Biochemist: The target is an HTH HARE-type domain-containing protein from Pseudomonadota: MLVKGQYMTWNRQKSDLEAMMVKVLKKKKKALSLGEVVSAIQKMEPAAFSGKTPTNSLYSIVYRREKRRVENGKQPLFSIEKERNAALYSLNPKCKEIP

The starting binder is a nanobody: EVQLVESGGGLVQAGGSLRLSCAASGFSLDRARMDWYRQAPGKQRVVVASILMFGLPTYSNSVKGRFTISRDNAKNTVYLQMNSLKPEDTAVYYCAAYAVVGSPQHMETYWGQGTQVTVSS

Predicted structure:
Amino acid sequence: MLVKGQYMTWNRQKSDLEAMMVKVLKKKKKALSLGEVVSAIQKMEPAAFSGKTPTNSLYSIVYRREKRRVENGKQPLFSIEKERNAALYSLNPKCKEIP
Amino acid sequence: EVQLVESGGGLVQAGGSLRLSCAASGFSLDRARMDWYRQAPGKQRVVVASILMFGLPTYSNSVKGRFTISRDNAKNTVYLQMNSLKPEDTAVYYCAAYAVVGSPQHMETYWGQGTQVTVSS
């Protein structure tokens, strides 16, 4: 266990971005775009995103996890609504698993 | 350019079945909520079935248990299987898409031209 932190970096997950998104949406109590969610996450955890496209990264994580939930017969965590041109995310009121 | 093309409508006897198709181009179904609406003569257009971009279907109470929405991502096509049809199901059926095109912060709305379903007594 005396190898430099390279193994730790590879195995260490950043903050759970989906869980942080849930916290953001609970606090705001309104629907937000993914850009607004990313901004709120970055205020809580400045190093939460490591890449150049944090909005795309968050979208991909949420999409994959939501698809897995639905494939397993569960409700998605989020609802997506269109307002004008914006895709807005909110917590799904039918999901019982939101803490 | 985005297009939605419905097909599969027609005349059918009460108790019969029809399968509607909505072929989409210009976006991936993985990035869209897809709805089937219907508009009966003299009525407002109402949603009867939806399939979320994550694949979760939802139904109005009037069609639950009789209609099934599904999709084939390889063909980029959404289906509405309509069983146990009633004269009250007579309407023009429309496919609608709410798609994330480009930036994941943006959604666009697209409509098909509609397909007539007529259920005779």

How does it sit, numbering each chain sequentially?

Structural biologist: All structures and binding effects here are computed, not measured. The binder's CDR1 residues D30 and R31 hydrogen-bond to target Y63 and Y59, respectively, on a helix. In CDR2, F54 rests against target Y63, E66 and I80. In CDR3, Q105 and M107 pair backbone to backbone with target loop residues A87 and N85.

Biochemist: Would the binder substitutions F54Q and T109Y tighten or loosen the grip?

Structural biologist: Loosen it greatly, the predictions say. No reliable pose emerges. T109 only grazes target K82, so losing F54's aromatic packing is the likelier cause, though the pair doesn't isolate it.

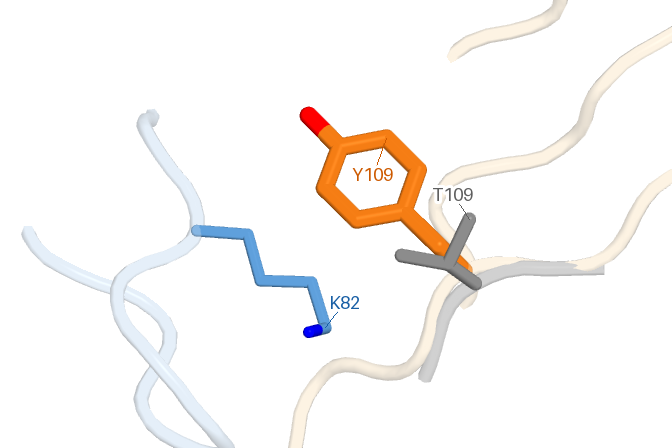
T109Y near target K82, overlaid on the earlier pose, with the old side chain gray, the new orange and the target blue. In every panel, a dashed line is a polar contact in that particular model; the text follows the consensus of the predictions, so the two can differ.

Biochemist: Does D30F with H106L improve binding, or is it a liability?

Structural biologist: Neither; it's predicted to be neutral. F30 gives up the hydrogen bond to target Y63 but adds packing against target K67, perhaps an even trade. L106 touches target N85, as histidine does.

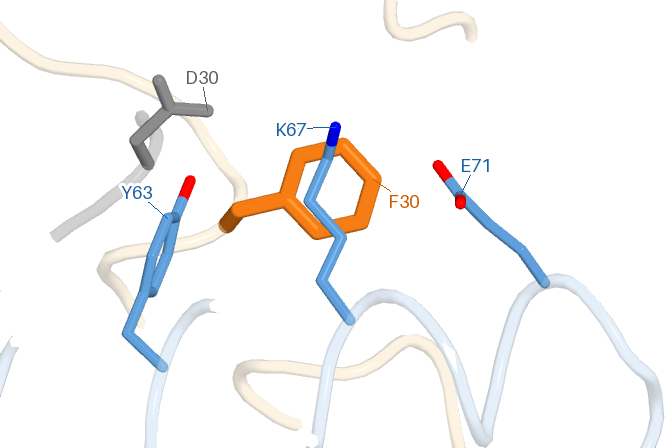
D30F with target Y63, K67 and E71.

Biochemist: Is Q105D predicted to strengthen or weaken binding?

Structural biologist: Predicted to strengthen it, so it carries forward. Glutamine hydrogen-bonds to target S33 and the G35 backbone; aspartate bonds to the backbones of both target L34 and G35. They begin a helix, where exposed amides probably welcome a short, negative side chain.

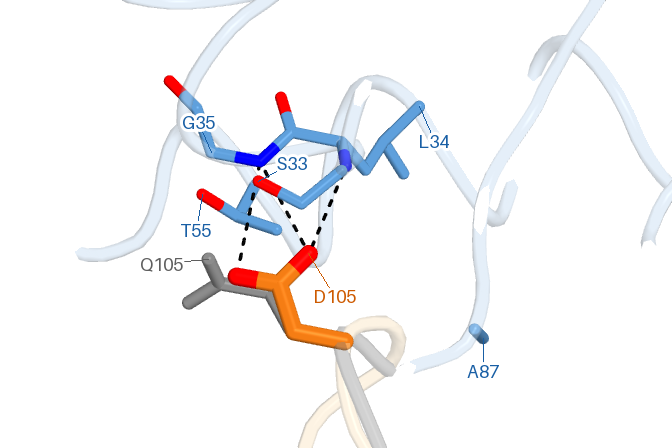
Q105D with target S33, L34 and G35.

Biochemist: On that background, would R31L with L56E tighten or loosen the grip?

Structural biologist: Loosen it, by prediction. L31 still lies against target Y59, but E56 loses leucine's contacts with target V70 and P76. That nonpolar patch probably suits a carboxylate poorly.

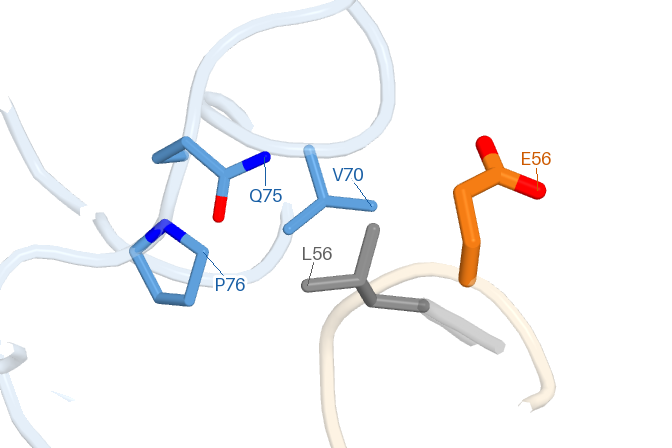
L56E with target V70, Q75 and P76.

Biochemist: Is D30W with H106M an improvement or a liability?

Structural biologist: A predicted liability. W30 reaches target K67, but M106 lacks the hydrogen bond H106 now makes to the target's N85 backbone. Binder M53 and L56 also lose touch with target Y63 and V70, respectively. These losses may outweigh the added packing.

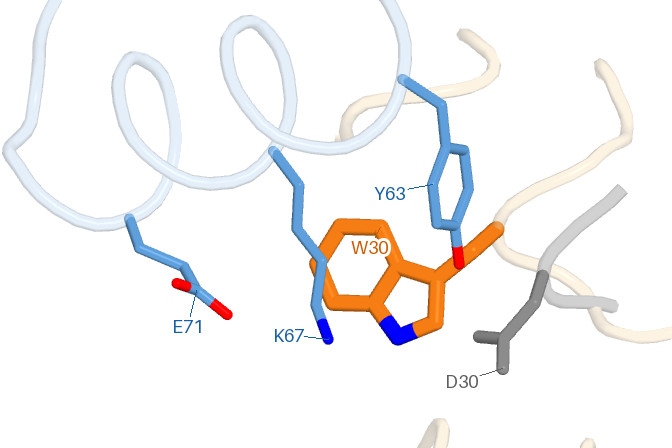
D30W with target Y63, K67 and E71.

Biochemist: Should L56V alone strengthen or weaken binding?

Structural biologist: It's predicted to weaken it. Valine still touches target V70 and P76, but binder M53 leaves target Y63. Perhaps leucine's longer reach seats CDR2 better.

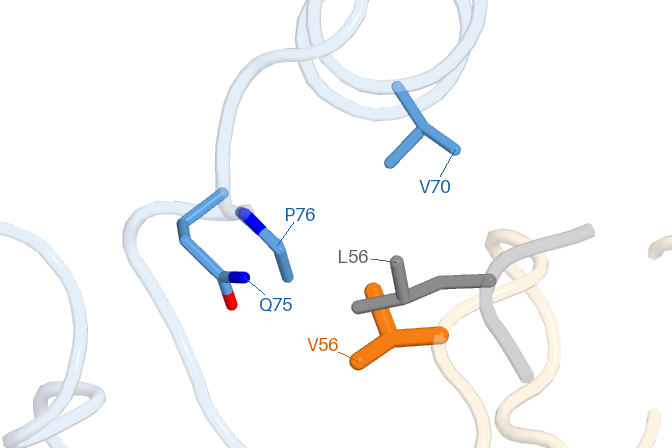
L56V with target V70, Q75 and P76.

Biochemist: Would D30W paired with H106N tighten or loosen the grip?

Structural biologist: Loosen it, as modelled. W30 again adds target K67, while N106 only brushes the target loop, without the N85 hydrogen bond. Both tryptophan rounds also replace H106, so the blame can't be assigned.

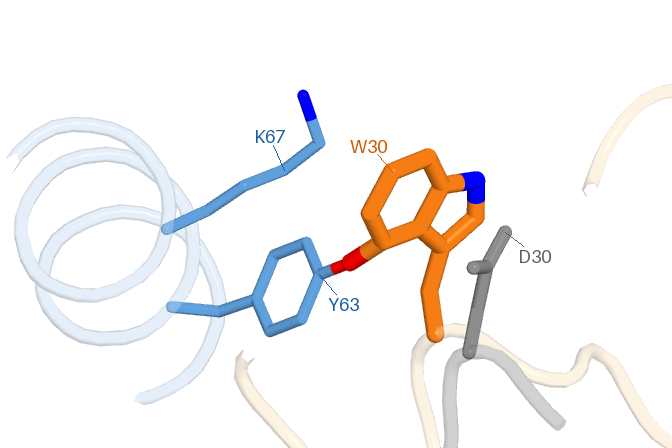
D30W with target Y63 and K67.

Biochemist: Does Y98E help or hurt?

Structural biologist: Neither; predicted binding holds level. Glutamate might complement target K82's charge, but like tyrosine it hardly reaches it. The Q105D variant remains the best design so far.

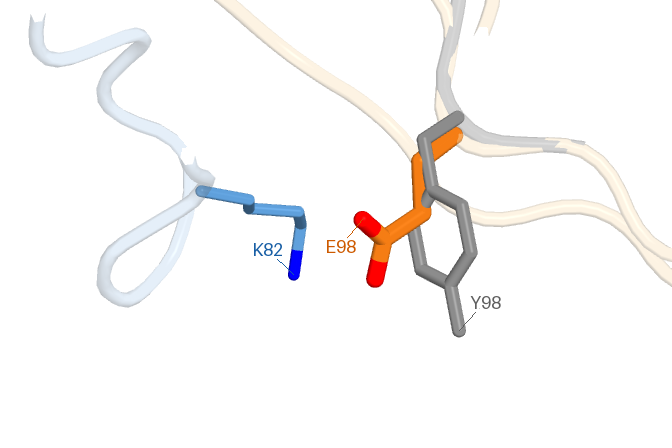
Y98E with target K82.

Biochemist: Is M53V with V100L predicted to strengthen or weaken binding?

Structural biologist: Predicted to strengthen it greatly, and both are kept. V53 preserves methionine's contacts with target Y63 and I80, while L100 reaches target Y59, where valine has no stable contact. Binder R31 and framework R71 gain hydrogen bonds to target N56 and Y63, respectively. Together, the substitutions may let the binder settle closer to the helix.

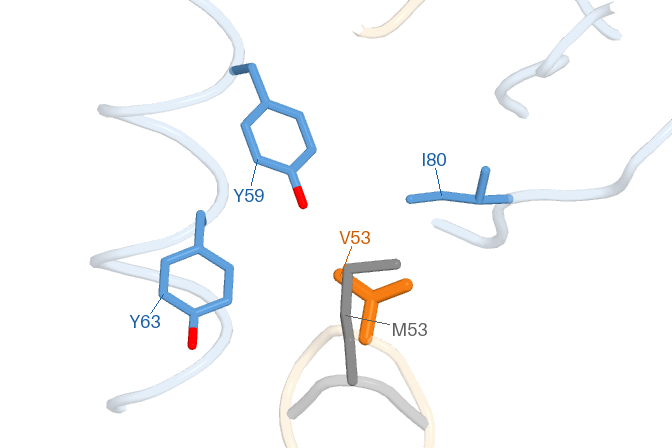
M53V with target Y59, Y63 and I80.

Biochemist: Would F54L with H106V tighten or loosen the grip?

Structural biologist: Loosen it sharply, in predictions that yield no dependable pose. H106 is by now peripheral, whereas F54 spans target Y63, E66, P76 and I80. I suspect leucine can't replace that broad ring.

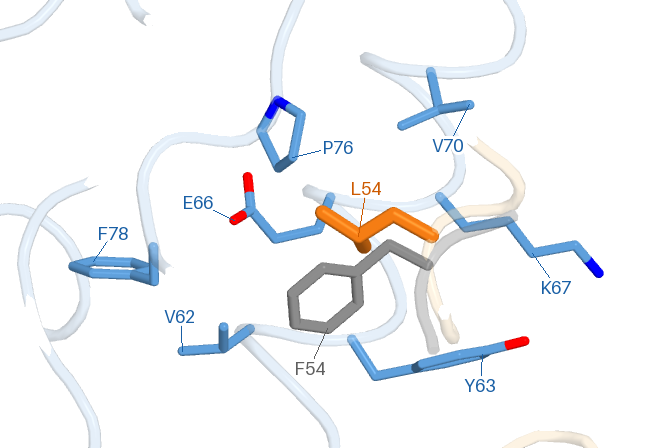
F54L overlaid on the earlier pose, near target Y63, E66 and P76.

Biochemist: Does L52N with E108L improve binding, or is it a liability?

Structural biologist: It improves predicted binding, giving the best design so far. E108 merely skims target K82, whereas L108 packs against target N85. Position 52 goes from no stable contact to grazing target P76, and binder V53 loses target Y63. Leucine's packing may explain the gain, but neither substitution appears alone.

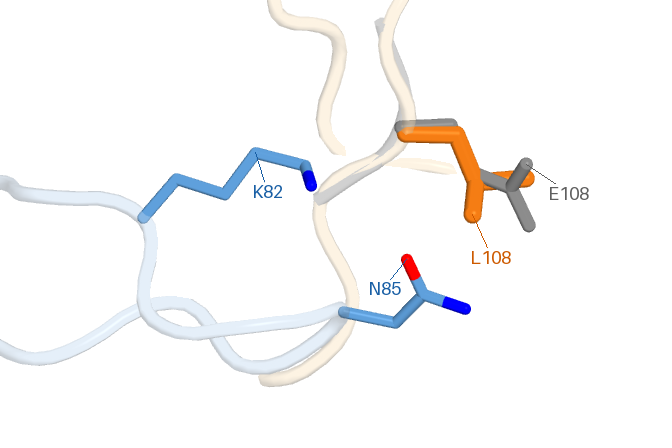
E108L with target K82 and N85.

Biochemist: Should D105L with M107K strengthen or weaken binding?

Structural biologist: It's predicted to weaken it severely, leaving the pose uncertain. Leucine's side chain can't accept hydrogen bonds from target L34 and G35, and lysine puts positive charge where methionine lies against target K82. Either could be costly.

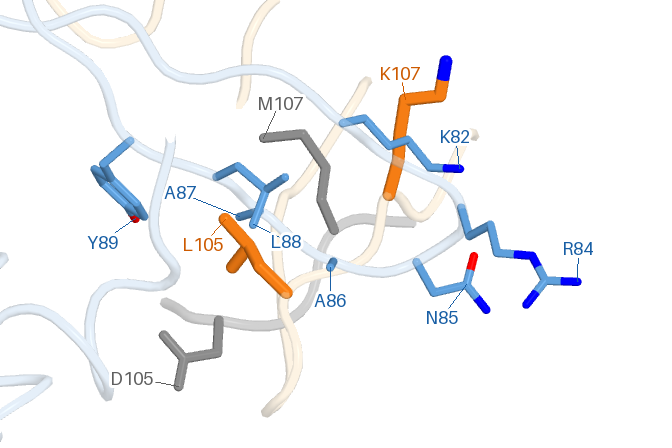
D105L and M107K overlaid on the earlier pose, near target K82, N85 and A87.

Biochemist: Would P104L tighten or loosen the grip?

Structural biologist: Neither, the predictions suggest, so proline stays. Leucine drops the packing with target T55 but keeps target L34, N56 and Y59, and its backbone still bonds to target Y89. Either nonpolar residue seems to fit.

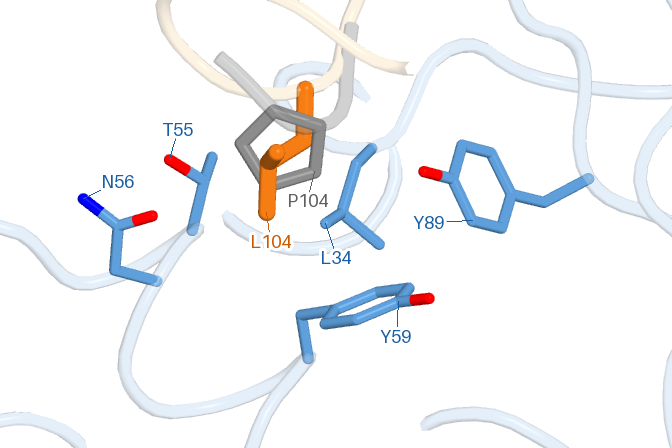
P104L with target L34, T55, N56, Y59 and Y89.

Biochemist: Is L100Y an improvement or a liability?

Structural biologist: A large predicted liability. Tyrosine retains contact with target Y59 and adds a hydrogen bond to target Y89. However, binder D30 loses its backbone bond to target Y59 and its packing with target Y63, and binder R31 loses its bond to target N56. The bulkier ring may displace CDR1.

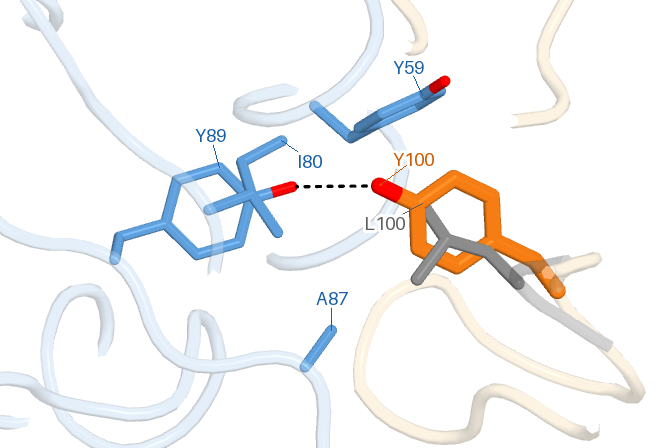
L100Y with target Y59, I80, A87 and Y89.

Biochemist: Is L56V with D105I predicted to strengthen or weaken binding?

Structural biologist: Predicted to weaken it greatly, with no trustworthy pose. L56V is unfavorable alone, and isoleucine probably compounds that by removing aspartate's bonds to target L34 and G35.

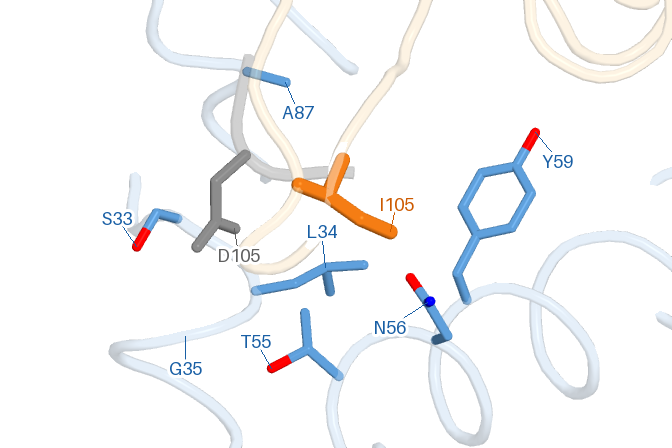
D105I with target S33, L34 and G35.

Biochemist: Would P104E with T109I tighten or loosen the grip?

Structural biologist: Loosen it drastically, by prediction. Without a credible pose, the new contacts are unknown. T109 is marginal, so I suspect the cost lies in burying charge where proline nestles among target L34, T55, N56 and Y59.

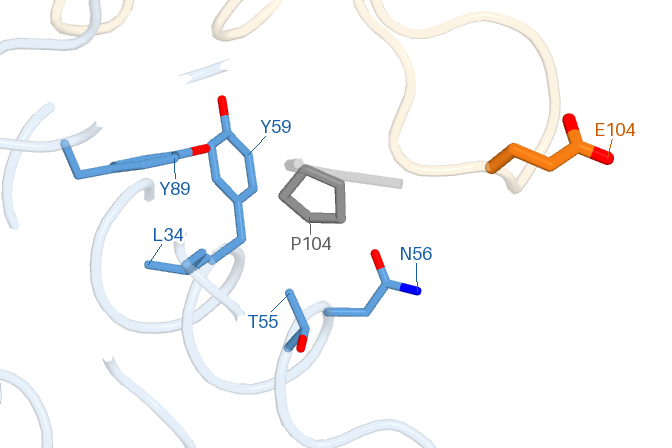
P104E overlaid on the earlier pose, near target L34, T55, N56 and Y59.

Biochemist: Which design is best overall?

Structural biologist: The one carrying L52N, M53V, V100L, Q105D and E108L, with a confidently modelled interface and far better predicted binding than the start: EVQLVESGGGLVQAGGSLRLSCAASGFSLDRARMDWYRQAPGKQRVVVASINVFGLPTYSNSVKGRFTISRDNAKNTVYLQMNSLKPEDTAVYYCAAYALVGSPDHMLTYWGQGTQVTVSS

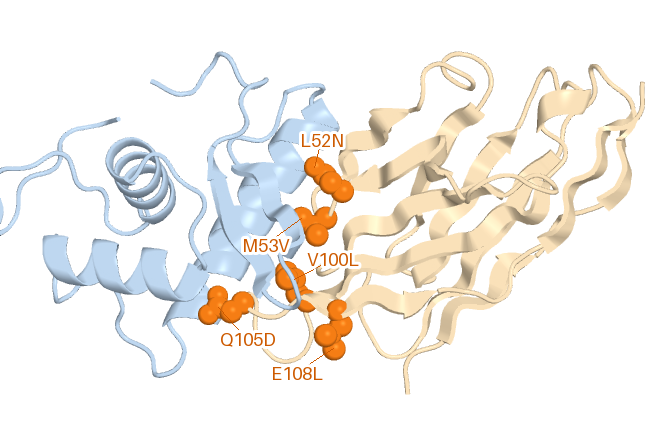
The final complex, with the target pale blue, the binder pale orange and side chains that differ from the start as orange spheres.

Biochemist: What does this target want from a binder?

Structural biologist: In CDR3, the predictions favor aspartate at 105 to cap the target helix at L34 and G35, proline or leucine at 104, and leucine at 100 against target Y59. Binder M107 and L108 line the target loop around N85. In CDR2, they favor aromatic F54 between target Y63 and I80, and leucine at 56 against target V70 and P76. Polar binder residues D30, R71 and N73 hydrogen-bond to target Y63, and binder R31 to target N56.

Single substitutions argue against valine at binder position 56 and tyrosine at 100. Pairs argue, less certainly, against losing F54's ring, putting tryptophan at 30, making 105 nonpolar, or introducing charge at 56, 104 or 107.